Tuning an antibody against a bacterial gamma-glutamylcyclotransferase

The starting design is an antibody Fv, with a heavy chain (HC) and a light chain (LC), set against a putative bacterial gamma-glutamylcyclotransferase. Every structure here is computed, and every verdict on binding comes from a prediction about the interface, with nothing measured.

Target sequence: MNKLFVYGTLVPGRANEHWLKNIGGTFTPATLYGVLIADGWGAAQGYPAILPCEPDSGVGEAVAGVVFASDELPAHWRALDDFEGEGYERIKVRVRLDDGTLDEAWVYALRVDDERRAKLLAGELD

Starting design: VH: QVQLQQSGTELVMPGASVKMSCKASGYTFTKHPMHWVKQRPGQGLEWIGSINPYNGYTSHNEKFKGKATLTVDESSSTAYMQLSSLTSEDSAVYFCSRDYLGMYYFDYWGQGTSVTVSS VL: DIVLTQSPAILSVSPGERVSFSCRASQNLYPFLHWYQQRTNESPRLIIKYATELVSGIPSRFSGSGSGTDFTLSINSVESEDIADYYCQQSSSDPLTFGGGTKLELK

Numbering runs sequentially along each chain. Residues marked HC or LC are the antibody's, and the rest are the target's.

In CDR-H3, HC Tyr100 hydrogen-bonds to Glu61, HC Leu101 rests on Leu36 and Ala38, and HC Met103 covers Pro48. In CDR-L1, LC Tyr30 and LC Phe32 lie across a nonpolar patch that includes Val11, Pro12, Phe27 and Val66. CDR-L3 runs alongside the target loop holding Gly13 and Arg14. This design is the first running best.

1. Q: What does LC S92D do, at a CDR-L3 serine that grazes Pro12, Gly13 and Arg14? A: The predicted effect is strongly negative, and the mutant finds no reliable binding position. Arg14 might look like a partner for aspartate, but the loop's backbone carbonyls and nearby Glu17 may repel it.

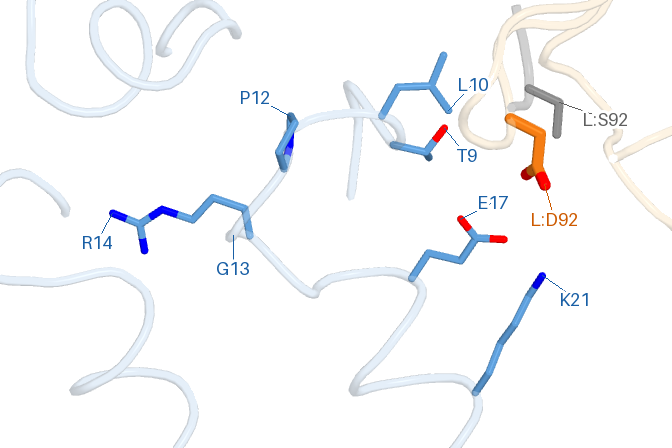
LC S92D beside Pro12, Gly13, Arg14 and Glu17, with the old side chain gray, the new one orange and target residues blue. These views use one predicted model apiece and draw its polar contacts as dashes; only those that persist from model to model count as bonds in the text.

2. Q: How do HC Y100F, HC G102H, LC E53T and LC S93G fare together? HC Tyr100 bonds to Glu61, HC Gly102 brushes Gly46, LC Glu53 skims Ala62 and Ala64, and LC Ser93 rests on Gly13. A: The modelled interface deteriorates sharply, leaving no trustworthy pose. Losing the tyrosine hydroxyl or crowding the glycine's spot could be responsible, but the mutations cannot be separated.

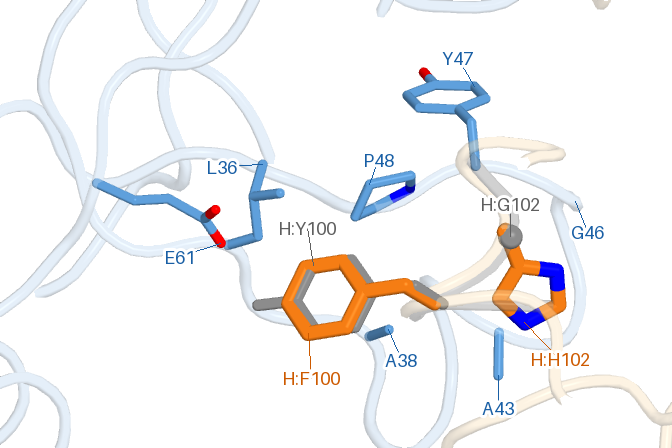
HC G102H and HC Y100F near Gly46, Pro48 and Glu61.

3. Q: What about HC L101G with LC S93D, replacing the residues that lie against Leu36 and Ala38 and against Gly13, respectively? A: This is expected to be a much weaker binder, and its placement is uncertain. Glycine removes a hydrophobic contact while aspartate brings charge to the Gly13 loop, and either might be costly.

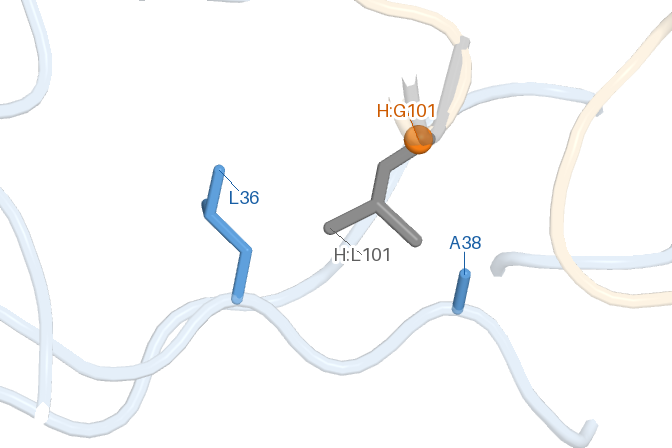
HC L101G by Leu36 and Ala38, with the mutant laid onto the earlier design's pose.

4. Q: In CDR-L3, LC Ser91 bonds to Arg14 through its backbone and LC Asp94 just reaches Gly13. What follows from LC S91G and LC D94E? A: Predicted affinity rises, and the pair enters the running best. LC Gly91 keeps the bond, which needs no side chain, while LC Glu94 has no lasting target contact. The contacts do not explain the gain.

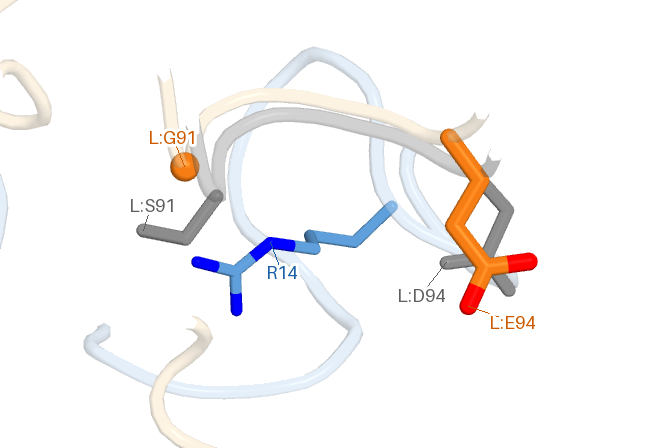
LC S91G and LC D94E, shown with Arg14.

5. Q: Does LC E53Q matter, at a CDR-L2 glutamate that now only grazes Ala62? A: It is expected to help, and is carried forward. The glutamine lightly touches Ala62 and Ala64. With contacts so similar, the benefit probably comes from removing a negative charge near Glu61.

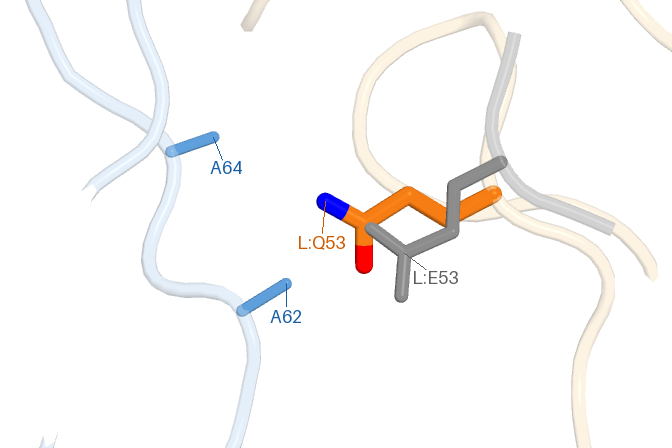
LC E53Q next to Ala62 and Ala64.

6. Q: What comes of HC T30P, K31M, Y100L and Y104L? HC Thr30 brushes Ala43, HC Lys31 lies on Ala38 and forms a salt bridge with Asp126, HC Tyr100 holds Glu61, and HC Tyr104 leans on Arg14. A: Predicted affinity falls steeply, with no dependable pose. Methionine cannot make the salt bridge and leucine cannot hydrogen-bond to Glu61, though neither loss is tested alone.

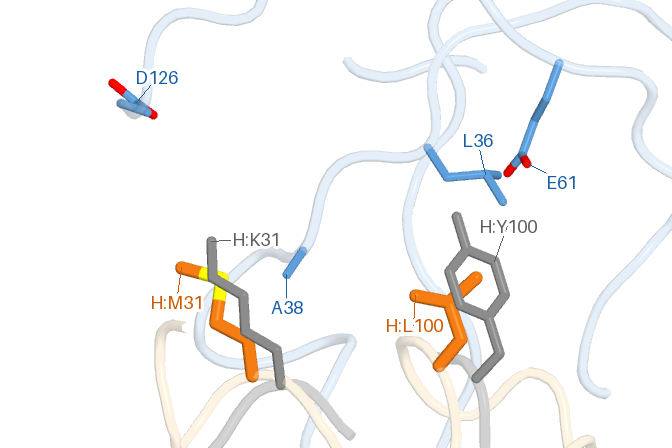
HC K31M and HC Y100L with Ala38, Glu61 and Asp126.

7. Q: And HC Y104L by itself, taking the ring away from Arg14? A: The prediction is essentially unchanged, so the running best stays. Leucine still lies against Arg14, and HC Lys31 picks up a salt bridge with Asp39. The ring seems dispensable, which points to the other mutations for the previous mutant's decline.

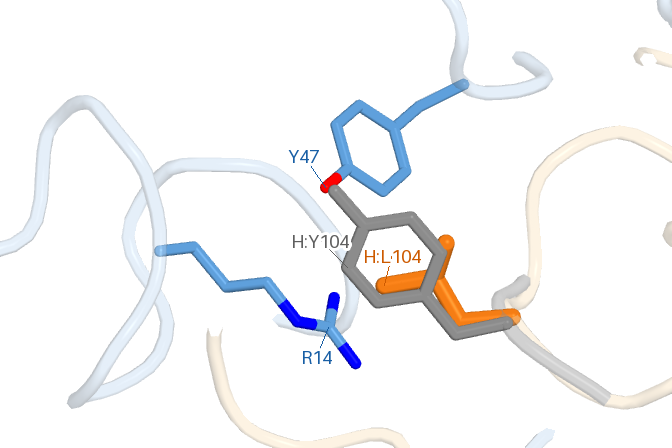
HC Y104L beside Arg14 and Tyr47.

8. Q: What happens with LC Y30L, where the tyrosine spans Pro12, Phe27, Pro29 and Val66? A: The mutation is expected to hurt. Leucine keeps the prolines and Val66 but loses Phe27, suggesting that this patch rewards the reach and flat face of the ring.

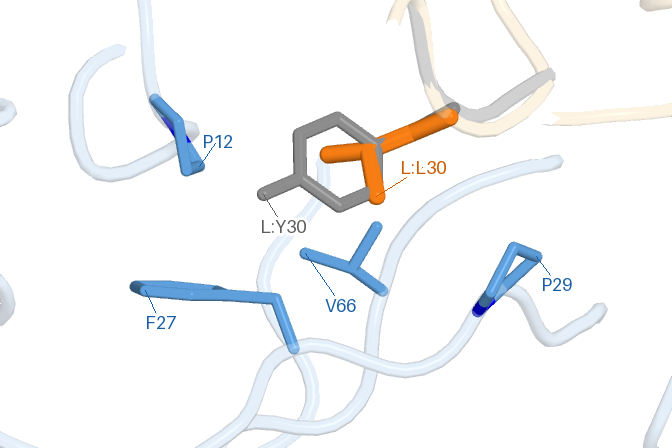
LC Y30L against Pro12, Phe27, Pro29 and Val66.

9. Q: How about HC Y104L and F106L with LC P31A and S92R? HC Tyr104 rests on Arg14, HC Phe106 has no regular target contact, LC Pro31 sits on Pro29, and the LC Ser92 backbone bonds to Arg14. A: The modelled interface improves, and all four join the running best. LC Arg92 keeps the Arg14 bond and adds one to the backbone of Pro12. LC Leu-free packing also shifts, while HC Leu104 and LC Ala31 touch only lightly. LC Phe32 settles on Val66, LC Gln53 bonds to the Ala62 backbone, and framework LC Ser67 bonds to Asp98. Arginine plausibly suits a backbone carbonyl that aspartate would repel, but the credit belongs to the group.

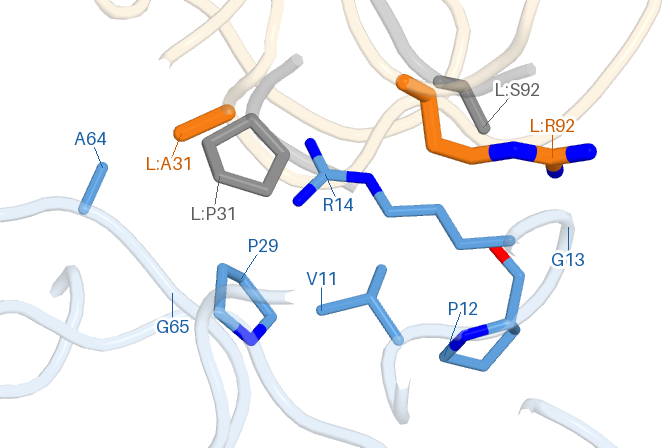
LC S92R and LC P31A with Pro12, Arg14, Pro29 and Ala64.

10. Q: What is the effect of HC L101W, where leucine now sits on Leu36 and Pro48? A: The predicted effect is heavily negative. Tryptophan extends its contacts to Ile37 and Ala38, but LC Phe32 leaves Val66, and the bonds from LC Gln53 and LC Ser67 disappear. The bulky ring probably levers the light chain out of position.

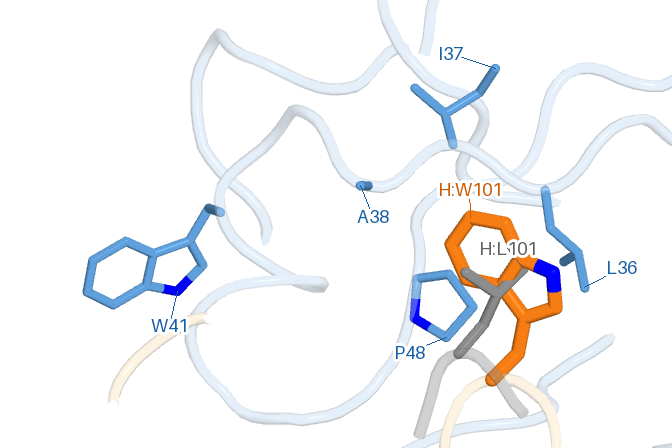
HC L101W among Leu36, Ile37, Ala38 and Pro48.

11. Q: HC Pro33 makes no steady target contact, and LC Ala31 skims Pro29 and Ala64. What do HC P33F and LC A31Y bring? A: Predicted affinity falls. HC Phe33 finds no partner, while LC Tyr31 spreads over Pro29, Ala30, Thr31 and Ala64 and bonds to Asp98. LC Lys49 gains a salt bridge with Glu61, but HC Tyr100 loses that residue and LC Phe32 loses Val66. The new contacts may come at the expense of more useful ones.

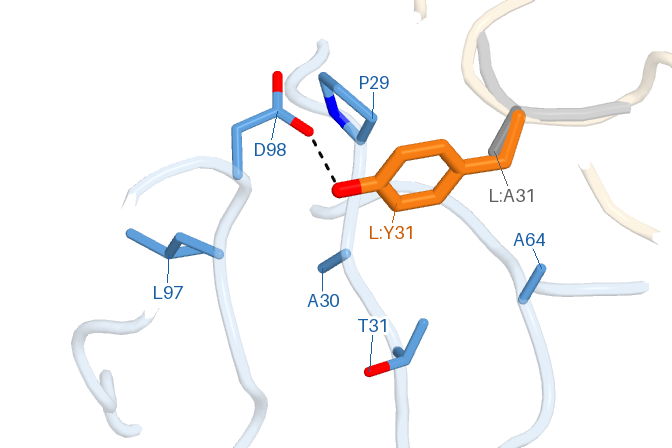
LC A31Y near Pro29, Thr31, Ala64 and Asp98.

12. Q: What of HC L101E with LC Y30W, Y50W and S93N? HC Leu101 covers Leu36 and Pro48, LC Tyr30 the Phe27 patch and LC Tyr50 Ala64, while LC Ser93 bonds to the Gly13 backbone. A: The set is expected to hurt badly, and no convincing pose emerges. A charge on a nonpolar surface is one suspect, and crowding by the tryptophans is another.

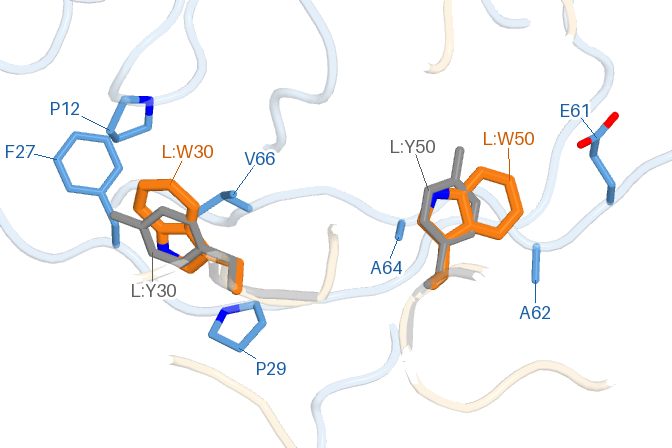
LC Y30W and LC Y50W near Phe27, Ala64 and Val66, with the mutant laid onto the earlier design's pose.

13. Q: What if LC Q53E and LC R92S restore the starting residues, replacing those bonded to the Ala62 and Pro12 backbones? A: The mutant is expected to be a far weaker binder. Both bonds vanish, along with the LC Ser93 bond to Gly13 and the LC Phe32 contact with Val66, though LC Ser92 still holds Arg14. The drop is larger than the earlier gain from LC E53Q alone, hinting that the arginine matters too.

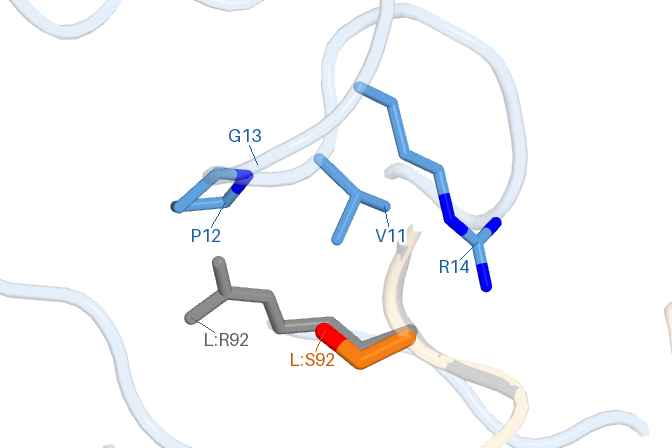
LC R92S beside Val11, Pro12, Gly13 and Arg14.

14. Q: How do HC P33S, N52G, Y57A and Y100L play out, when only HC Tyr100, on Glu61, has a steady target contact? A: The modelled interface deteriorates greatly. HC Leu100 hardly reaches Glu61, and the light chain's contacts with Val66 through LC Phe32 and Gly13 through LC Ser93 loosen. LC Lys49 pairing with Glu61 and HC Leu101 meeting Ala38 do not compensate. Losing the tyrosine is a likely cause, although the other mutations could reshape their loops.

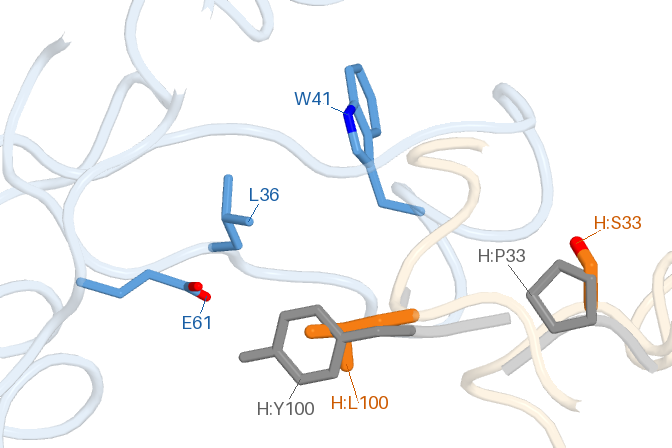
HC Y100L and HC P33S with Leu36, Trp41 and Glu61.

15. Q: What does LC S93F do to the position bonded to the Gly13 backbone? A: The predicted effect is negative. Phenylalanine lies on Gly13 without the bond. LC Arg92 presses onto Pro12 and HC Lys31 onto Asp126, but LC Tyr30 loses Pro12 and LC Phe32 loses Val66. A small polar side chain seems to fit better here.

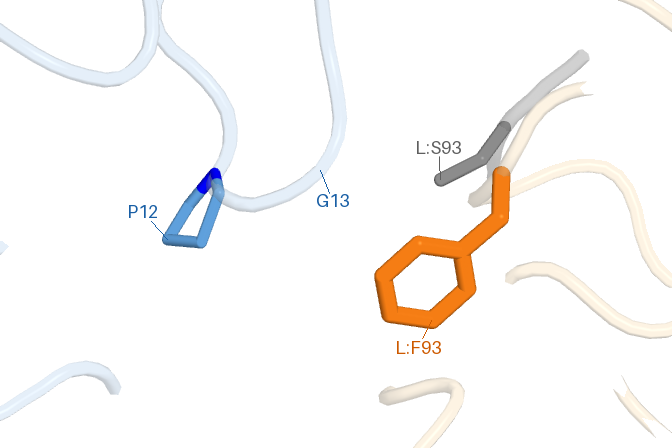
LC S93F next to Pro12 and Gly13.

The overall best is mutant 9, which carries HC Y104L and F106L plus LC P31A, E53Q, S91G, S92R and D94E. Its interface is modelled with confidence, and it is expected to be a much stronger binder than the start.

Final design: VH: QVQLQQSGTELVMPGASVKMSCKASGYTFTKHPMHWVKQRPGQGLEWIGSINPYNGYTSHNEKFKGKATLTVDESSSTAYMQLSSLTSEDSAVYFCSRDYLGMLYLDYWGQGTSVTVSS VL: DIVLTQSPAILSVSPGERVSFSCRASQNLYAFLHWYQQRTNESPRLIIKYATQLVSGIPSRFSGSGSGTDFTLSINSVESEDIADYYCQQGRSEPLTFGGGTKLELK

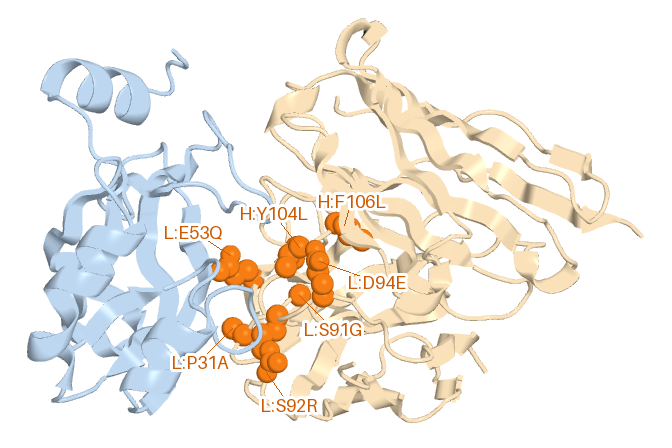
The whole final complex, with the target pale blue, the binder pale orange and side chains that differ from the start as orange spheres.

So what does this target want? The predictions favor aromatic cover for its nonpolar patch, with LC Tyr30 reaching Phe27 and LC Phe32 on Val11 and Val66. They favor hydrogen bonds to its backbone: neutral LC Gln53 at Ala62, LC Arg92 at Pro12 and small LC Ser93 at Gly13, while the CDR-L3 main chain holds Arg14. On the heavy chain, they favor a medium-sized hydrophobic residue at HC 101 against Leu36 and Pro48. HC Tyr100 at Glu61 also looks worth keeping, though it is only ever replaced alongside other mutations. HC 104 accepts either tyrosine or leucine.

The predictions argue against acidic side chains at LC 53 and LC 92, and against bulky rings at HC 101, LC 93 and possibly LC 31, where added local contact comes with losses elsewhere in the interface.